Scientist: The target is vacuolar protein sorting-associated protein 28 (VPS28), a subunit of the ESCRT-I sorting complex: MYSSFSPTNPTTPTDRSLDQELRLYTTNKDREKYDNMADLYGILVATEYLERAYIRDAISAQEYTPACLKLIAQYKTALNLVSDVVPDINAFIKGYKLSCPAATKRLLEVGVPATVEHASVEGSSGAKHVAETVQVFITLMDSLKLNYVAVDQIHPQLSDLIQSLNKVSTLPGDYVGKVKIRDWLITLNKMKASDEITQDQVRQLLFDLESALTEFHRSLSK

The starting binder, a 63-residue minibinder of three helices: MKLKITKKMIKDLIEAMRNNDPEAPEAFEALFKEMKKEEGITFDELIDLFKEFFKEVMEEEEQ

Computed backbone of the complex, before any changes:
Amino acid sequence: MYSSFSPTNPTTPTDRSLDQELRLYTTNKDREKYDNMADLYGILVATEYLERAYIRDAISAQEYTPACLKLIAQYKTALNLVSDVVPDINAFIKGYKLSCPAATKRLLEVGVPATVEHASVEGSSGAKHVAETVQVFITLMDSLKLNYVAVDQIHPQLSDLIQSLNKVSTLPGDYVGKVKIRDWLITLNKMKASDEITQDQVRQLLFDLESALTEFHRSLSK
Amino acid sequence: MKLKITKKMIKDLIEAMRNNDPEAPEAFEALFKEMKKEEGITFDELIDLFKEFFKEVMEEEEQ
């Protein structure tokens, strides 16, 4: 592979060029595995840069925490998708020559942002519930973006989200996100487990989840 | 959101990380500060763009 930084090689004018490169892998399973490995790679590097920016005080805790929570949730999703072909994540990191010690600590060892890690060390169960709730939000939104849109894929995560929200004792009673999530659970309960929600419903659910997450974050900053 | 300047700088960061460039963290910080001043991009948005380009670069290198 060239040191070229461009994702579009000067000789590759379209997305079809990328598909042609991937035809060396003759099955859809092989292509999906490499796509998932590429996603895992990107998450590791993005996390390393984010951690280093926070350690160097280049970004605030308010900027760092939500980004880190998103990356942790996306890491868990990506790792599950590659578990068959990447049994040893440390070998993957070494094999692709990644210099990501901060990401390794954050994702593989600690599992929560540095800002939450310190709060948990002080013994506060409230911070743990907040972190868990944000992780469930992000995991569900990522699943939808990855086209996991069957009722039996969405409903358990929405149920987990409501349960997580109920554990956050500092959440105001008028937090509207619970109503939106319950309405979606009612909608899904009218469907069969293998049914898929429509693309319009995916877009609306993503919007509702993003709005609920924004309001969740705002409600805790008061 | 304007992607022209951001896309080139993200590609440069991908290369720096792969080459284990010791200045890559400072380059990332400088990119974020510059983009926030000119375009109002949040750190989350920058991270999302970064991941998208890493996926493209990694797919090419898996070949």

Where does it sit?

Colleague: Mostly against target helices, along a face running from Tyr34 to Arg56 and on through Glu63 to Gln74, with loop residues such as Ile59 and Ser99 at the edges. That face mixes aromatic and greasy residues (Tyr41, Val45, Tyr49, Leu50, Leu71) with charged ones (Asp35, Arg56, Glu63, Lys70). The structures and outcomes we discuss are all computed, not measured, so whether any design really binds is unknown.

Scientist: The first mutant carries one mutation on binder helix 3, Ile47 to Leu. What happens?

Colleague: Predicted binding is improved, and Leu47 enters the current lead. Residue 47 packs on the target's Leu71 before and after. The pose shifts, bringing the binder's Phe28 and Phe32 onto the target's Leu50. Leu and Ile are equally greasy and equal in size, so the contact at 47 doesn't itself explain the gain.

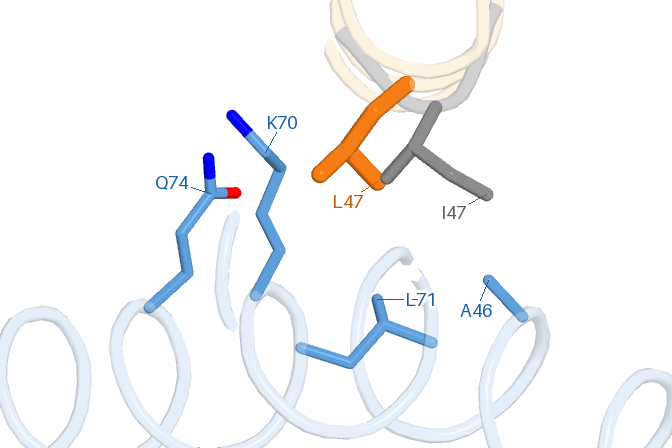
Close-up of Ile47 to Leu, with the old side chain gray, the new one orange, and the target's Ala46, Lys70, Leu71 and Gln74 blue. These views use one predicted model apiece and draw its polar contacts as dashes; some don't hold up in repeat predictions, and the text doesn't count them.

Scientist: Next, four together: Arg18 to Trp on helix 1, and Phe43 to Tyr, Phe54 to Trp and Glu59 to Asp on helix 3?

Colleague: Predicted binding is greatly reduced; the lead stays as it is. There, Arg18 hydrogen-bonds to the target's Tyr41, Phe43 packs on Ala67, Lys70 and Leu71, and Phe54 covers Tyr41, Gly42 and Val45. Glu59 lies near the target's Asp35, a like charge, and Asp59 probably brings no relief because it is negative too. The mutant's pose is too uncertain to read, so the blame can't be divided.

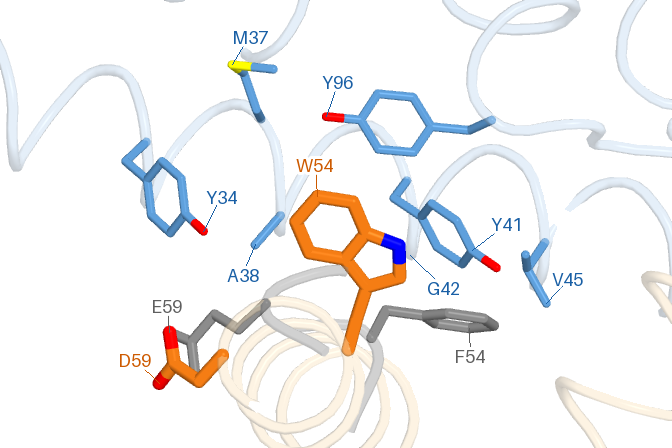
Close-up of Phe54 to Trp and Glu59 to Asp, with target residues including Tyr34, Ala38, Tyr41 and Val45.

Scientist: And Lys7 to Phe on helix 1 with Glu56 to Phe on helix 3?

Colleague: Predicted binding is reduced, so neither is kept. In the lead, Lys7 packs on the target's Thr8 and Glu56 only grazes it. The model doesn't settle on a dependable pose for the mutant. Perhaps a small, polar Thr gives two large greasy rings little to hold.

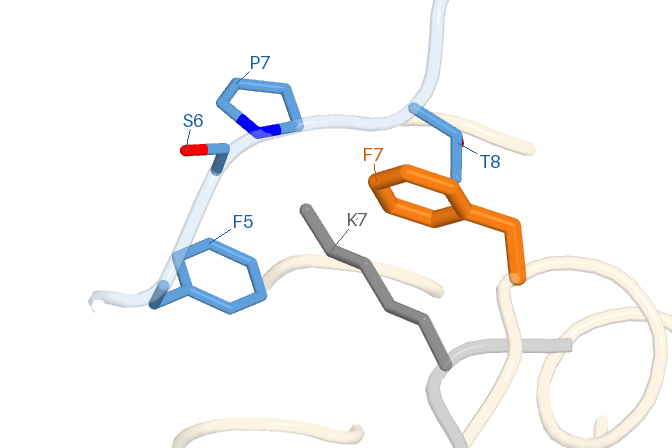
Close-up of Lys7 to Phe, laid onto the earlier design's pose, with the target's Phe5, Ser6, Pro7 and Thr8.

Scientist: What about Met17 to Trp on helix 1, Glu26 to Asp on helix 2, and Leu47 to Met and Glu60 to Thr on helix 3?

Colleague: This mutant's predicted binding is reduced, and the lead is unchanged. Met17 packs on the target's Val45 and Tyr49, and its backbone hydrogen-bonds to Tyr49. Glu26 skims Arg56, Leu47 packs on Leu71, and Glu60 has no lasting contact. With no trustworthy pose, the four can't be separated, though Trp may simply be too bulky where Met17 sits.

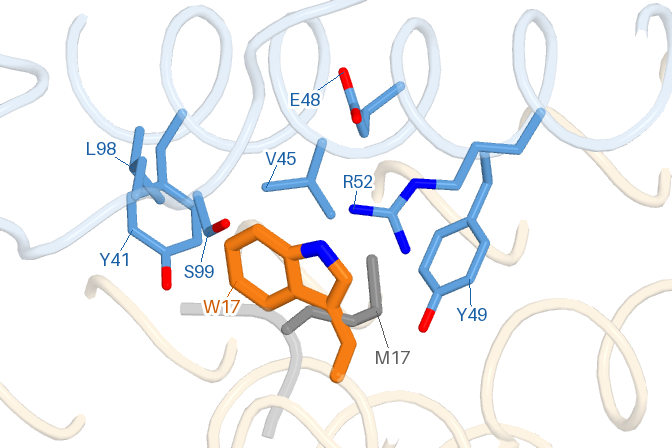
Close-up of Met17 to Trp, with target residues including Val45, Glu48, Tyr49 and Arg52.

Scientist: Now Asn20 to Glu in the loop after helix 1, plus Phe43 to Met, Asp48 to Gln and Lys51 to Leu on helix 3?

Colleague: Predicted binding is greatly improved, and all four mutations join the lead. Asn20 hydrogen-bonds to the target's Arg52; Glu20 bonds to Ser99 instead. Met43 gives up Lys70 and Leu71 but keeps Ala67, adds Leu50, Ile59 and Glu63, and makes a backbone hydrogen bond to Glu63. Asp48 touches nothing steadily, whereas Gln48 packs on Lys70 and hydrogen-bonds to Gln74. Lys51 loses its own bond to Gln74, and Leu51 packs on Gly42 and Ile43, where a greasy side chain plausibly fits better. No single mutation can claim the credit.

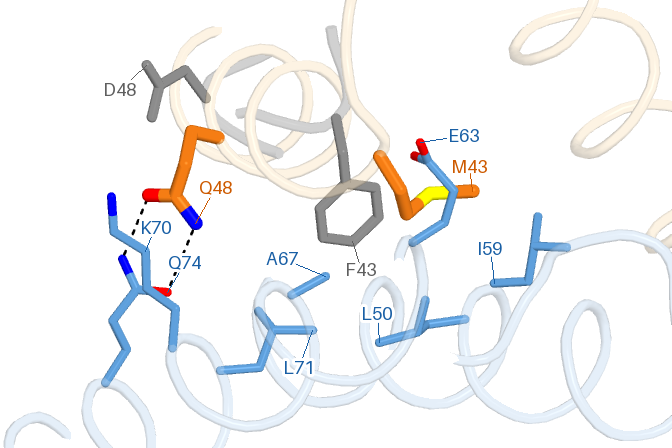
Close-up of Phe43 to Met and Asp48 to Gln, the old binder laid onto the new pose, with target residues including Leu50, Glu63, Ala67, Lys70 and Gln74.

Scientist: On that lead, three helix 3 mutations: Phe54 to Leu, Lys55 to Met and Glu62 to Ile?

Colleague: Predicted binding is essentially unchanged, and the mutant isn't carried forward. Leu54 keeps the target's Tyr41 and Gly42 but loses Val45. Met55 trades a salt bridge with Asp39 for packing on Asp35 and Ala38, and Ile62 gains Tyr34. The added greasy contacts may offset the lost charge pair.

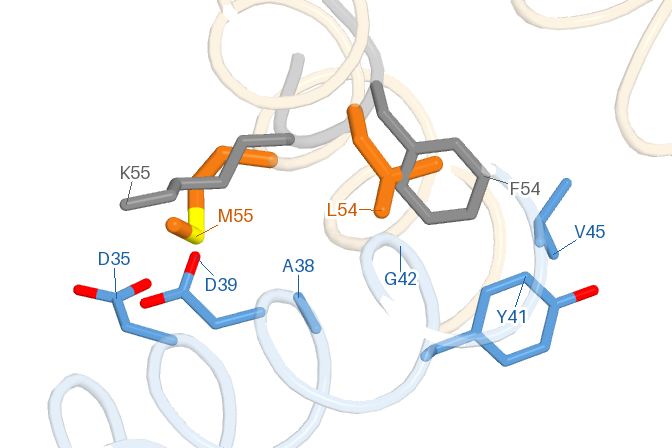
Close-up of Phe54 to Leu and Lys55 to Met, with target residues including Asp35, Asp39, Tyr41 and Val45.

Scientist: A single mutation on helix 2, Phe28 to Tyr?

Colleague: Predicted binding is greatly reduced, and Phe28 stays. Phe28 packs on the target's Tyr49, while Tyr28 turns to Glu48 and Arg52. The pose shifts, and Leu13 and Met17 lose Tyr49 as well. The likely culprit is the one added hydroxyl, which makes the ring more polar.

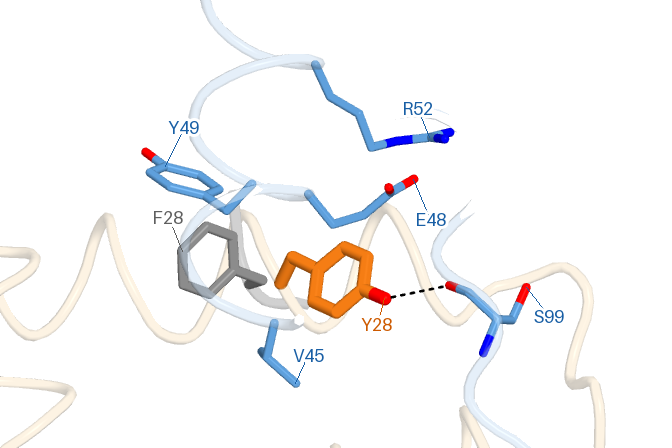
Close-up of Phe28 to Tyr, the old binder laid onto the new pose, with target residues including Glu48, Tyr49 and Arg52.

Scientist: Phe32 to Tyr on helix 2, with Asp44 to Glu and Gln48 to Asp on helix 3?

Colleague: Unchanged, as far as predicted binding goes, so the lead stands. Tyr32 keeps the target's Ile59 and Glu63 and adds a hydrogen bond to Glu63. Glu44 loses Asp44's salt bridge with Lys70, but Asp48 forms one there while giving up Gln74. Met43 loses its backbone bond to Glu63. Keeping one charge pair on Lys70 may help the mutant hold level.

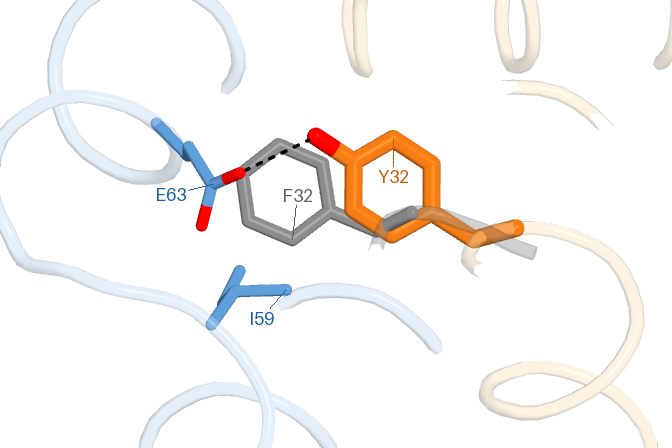
Close-up of Phe32 to Tyr, with the target's Ile59 and Glu63.

Scientist: Glu29 to Ser on helix 2 and Phe50 to His on helix 3?

Colleague: Predicted binding is greatly reduced, and both are dropped. Glu29 forms a salt bridge with the target's Arg56 and packs on Ala53 and Ala58; Phe50 packs on Val45 and Ala46. The mutant yields no reliable pose. Ser has no charge to offer Arg56, which probably hurts, but His50's share is unknown.

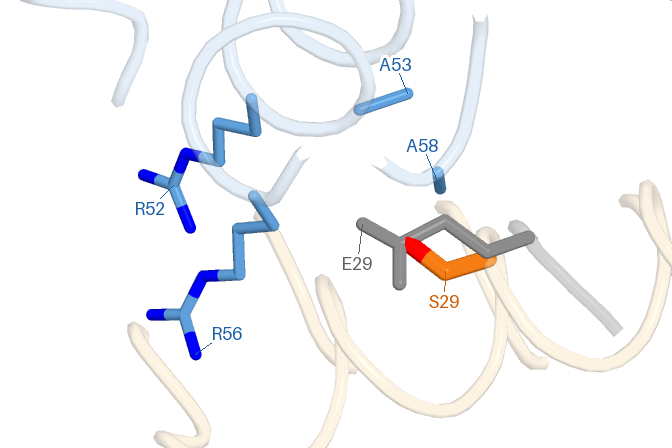
Close-up of Glu29 to Ser, with the target's Arg52, Ala53, Arg56 and Ala58.

Scientist: Glu20 to Asn in the loop, with Leu47 to Gln and Gln48 to Asp on helix 3?

Colleague: Predicted binding is greatly reduced; the lead holds. Asn20 keeps the hydrogen bond to the target's Ser99 but not the packing. Leu47 sits on Ala46 and Leu50, whereas Gln47 moves to Ala67 and Leu71, its side chain bonding to Ala67's backbone. Asp48 swaps Gln74 for a salt bridge with Lys70. A polar Gln47 among greasy neighbors is a plausible cost, though not an isolated one.

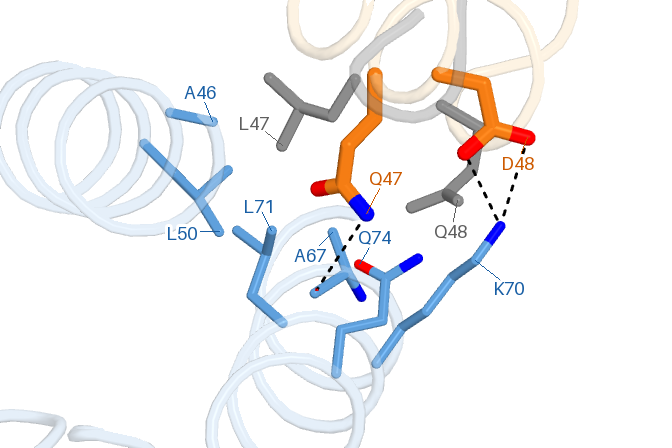
Close-up of Leu47 to Gln and Gln48 to Asp, with target residues including Ala46, Leu50, Ala67, Lys70 and Gln74.

Scientist: Then Gln48 to Leu, alone?

Colleague: Predicted binding is greatly reduced, so Gln48 remains. Gln48 packs on the target's Lys70 and hydrogen-bonds to Gln74; Leu48 merely brushes both. Met43's backbone bond to Glu63 disappears too. Leu's side chain can't hydrogen-bond, which likely matters beside two polar residues.

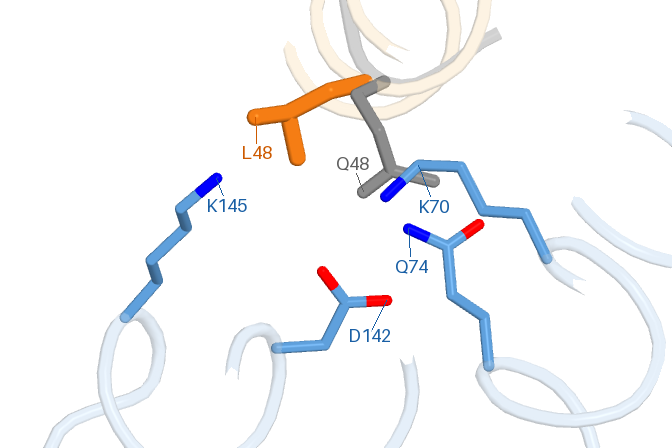
Close-up of Gln48 to Leu, the old binder laid onto the new pose, with the target's Lys70, Gln74, Asp142 and Lys145.

Scientist: Glu29 to Tyr, also alone?

Colleague: Predicted binding is reduced, and the lead keeps Glu29. Tyr29 holds on to the target's Ala58 but loses Ala53 and the salt bridge with Arg56. Arg18 picks up Lys97. A neutral ring presumably can't replace a negative charge facing Arg56.

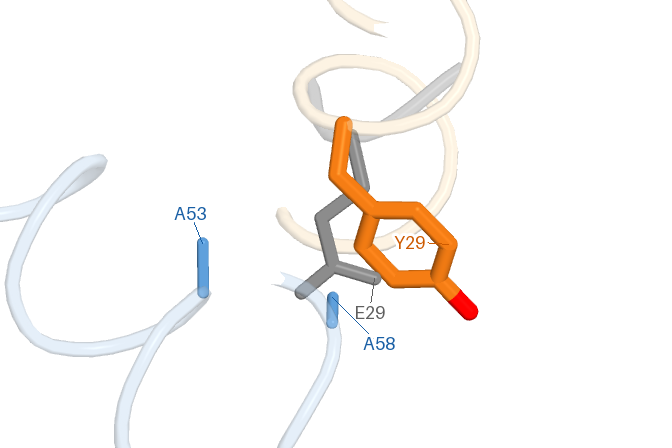
Close-up of Glu29 to Tyr, the old binder laid onto the new pose, with the target's Ala53 and Ala58.

Scientist: Back to helix 2: Phe28 to Lys?

Colleague: That leaves predicted binding greatly reduced, and it isn't adopted. Phe28's packing on the target's Tyr49 is what's at stake, and the mutant's pose is too unsure to show what replaces it. A charged side chain is probably a poor substitute for a greasy ring here.

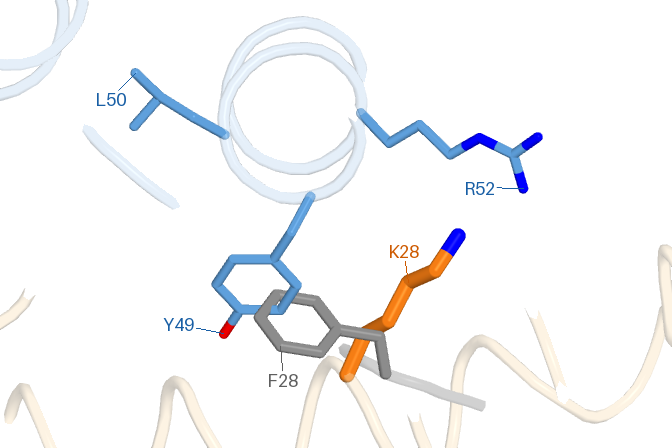
Close-up of Phe28 to Lys, with the target's Tyr49, Leu50 and Arg52.

Scientist: Four more: Met17 to Asp on helix 1, Pro25 to Ile and Phe32 to Leu on helix 2, Gln48 to Glu on helix 3?

Colleague: Predicted binding is greatly reduced, and none is kept. In the lead, Met17 packs on the target's Val45, Glu48 and Tyr49, Pro25 on Arg52 and Arg56, and Phe32 on Ile59 and Glu63, while Gln48 serves Lys70 and Gln74. No believable pose emerges. Asp17 would put a negative charge near Glu48, one possible cause among four mutations.

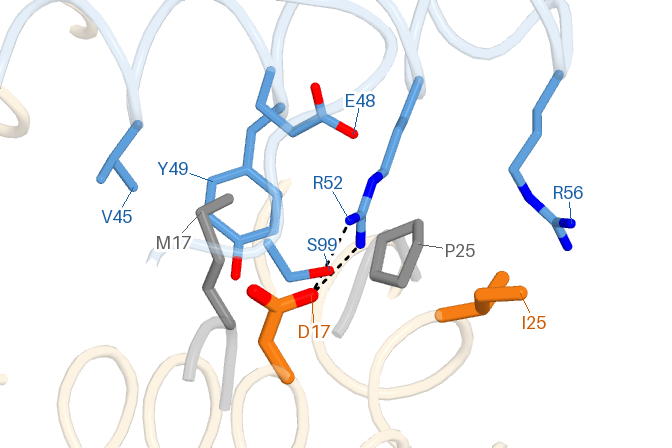
Close-up of Met17 to Asp and Pro25 to Ile, with target residues including Val45, Glu48, Tyr49, Arg52 and Arg56.

Scientist: Phe28 to Asn?

Colleague: Predicted binding is greatly reduced, and Phe28 stays again. Once more the pose can't be trusted, so only the old contact with the target's Tyr49 is clear. Asn is smaller and polar, so it likely can't supply the same greasy surface.

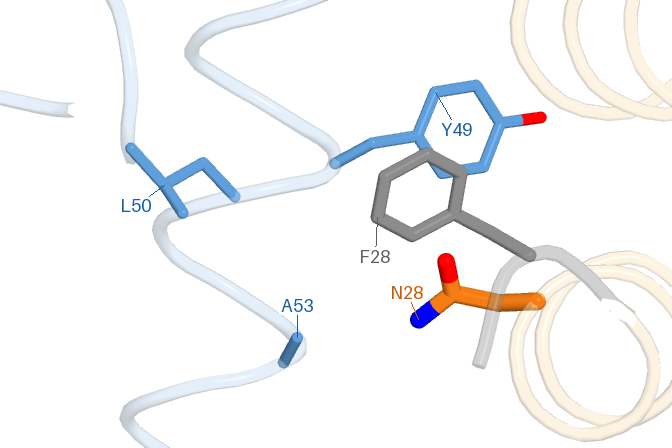
Close-up of Phe28 to Asn, laid onto the earlier design's pose, with the target's Tyr49, Leu50 and Ala53.

Scientist: Asp21 to Glu in the loop, with Val57 to Phe and Glu59 to Arg on helix 3?

Colleague: Predicted binding is improved, and all three enter the lead. Residues 21 and 57 have no steady target contact before or after. Glu59 sits near the target's Asp35, and Arg59 forms a salt bridge with it. Turning a like-charge clash into an attraction is the likeliest reason, though the three aren't tested apart. Leu13 loses Tyr49, while Pro25 gains it.

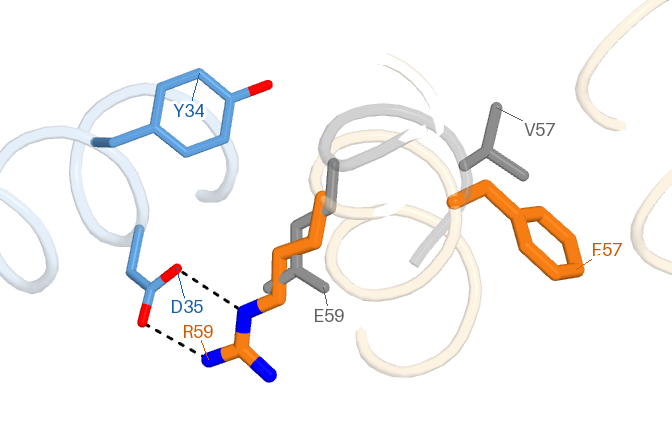
Close-up of Glu59 to Arg and Val57 to Phe, with the target's Tyr34 and Asp35.

Scientist: On this lead, Glu26 to Trp and Phe28 to Lys, both on helix 2?

Colleague: Predicted binding is greatly reduced; the lead stays put. Glu26's salt bridge with the target's Arg56 shrinks to a glancing touch from Trp26. Phe28 packs on Tyr49 and Ala53, but Lys28 scarcely reaches Tyr49. Lys28 probably does harm, as it does alone in the earlier lead; Trp26's part is unclear.

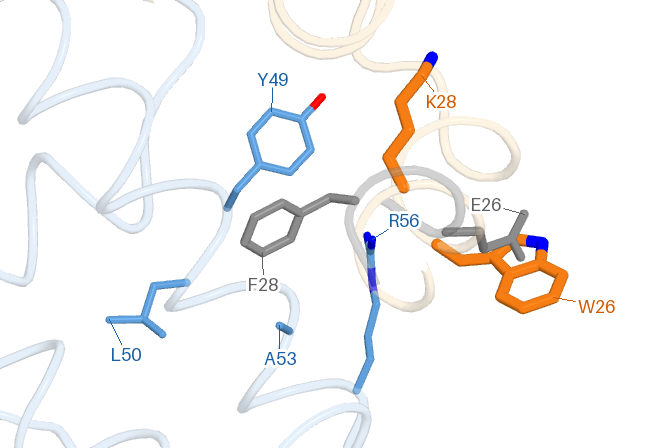
Close-up of Phe28 to Lys and Glu26 to Trp, with the target's Tyr49, Leu50, Ala53 and Arg56.

Scientist: And Lys2 to Ser near the start of the chain, with Met9 to Leu on helix 1?

Colleague: Predicted binding is improved, and both are carried forward. Neither position touches the target before or after. The one listed change is that Glu26 now packs on the target's Arg56 besides its salt bridge, so the contacts don't really explain the gain.

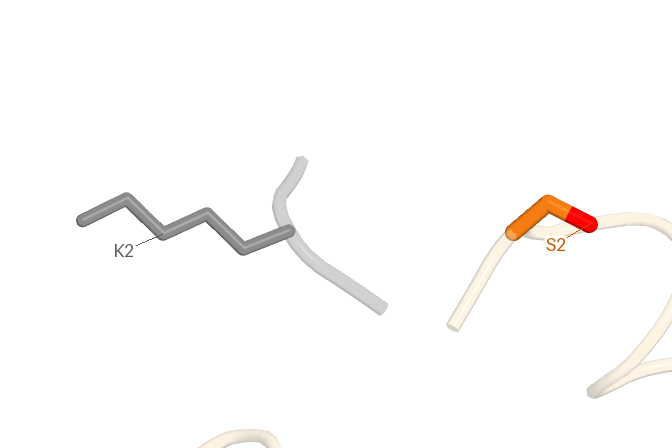
Close-up of Lys2 to Ser, the old binder laid onto the new pose, with no target residue close enough to be drawn.

Scientist: Which design is best overall, then?

Colleague: This last lead, with predicted binding greatly improved over the start: MSLKITKKLIKDLIEAMRNEEPEAPEAFEALFKEMKKEEGITMDELLQLFLEFFKEFMREEEQ

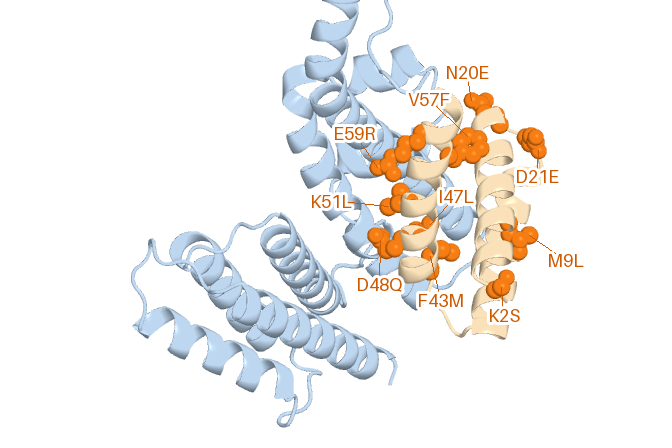
The whole final complex, target pale blue and binder pale orange, with side chains that differ from the start as orange spheres.

Scientist: So what does this target want from a binder?

Colleague: The predictions favor a greasy core with charges matched around it. Phe28 is the clearest case: against the target's Tyr49 and Ala53 it should stay Phe, since Tyr, Lys and Asn each fail alone. Glu29 should stay negative to pair with Arg56, and Glu26 appears to do the same job.

On helix 3, position 48 favors Gln, facing Lys70 and Gln74. Leu alone is costly there, while Asp appears in both a neutral and a losing combination. Position 47 favors Leu, which beats Ile in a direct swap; Met and Gln appear only in losing groups. Met43 and Leu51 look good against the greasy patches, but they arrive together with other mutations. Arg59 suits Asp35, with the same caveat.

Scientist: And what should a designer avoid?

Colleague: Polar or charged side chains at position 28, losing the negative charge at 29, and a greasy residue at 48. More tentatively, avoid Trp or Asp at 17, and negative charge at 59 beside Asp35. Positions 32 and 54 seem more forgiving: Tyr32 and Leu54 each appear in a mutant that holds level, though Leu32 and Trp54 appear in losing ones.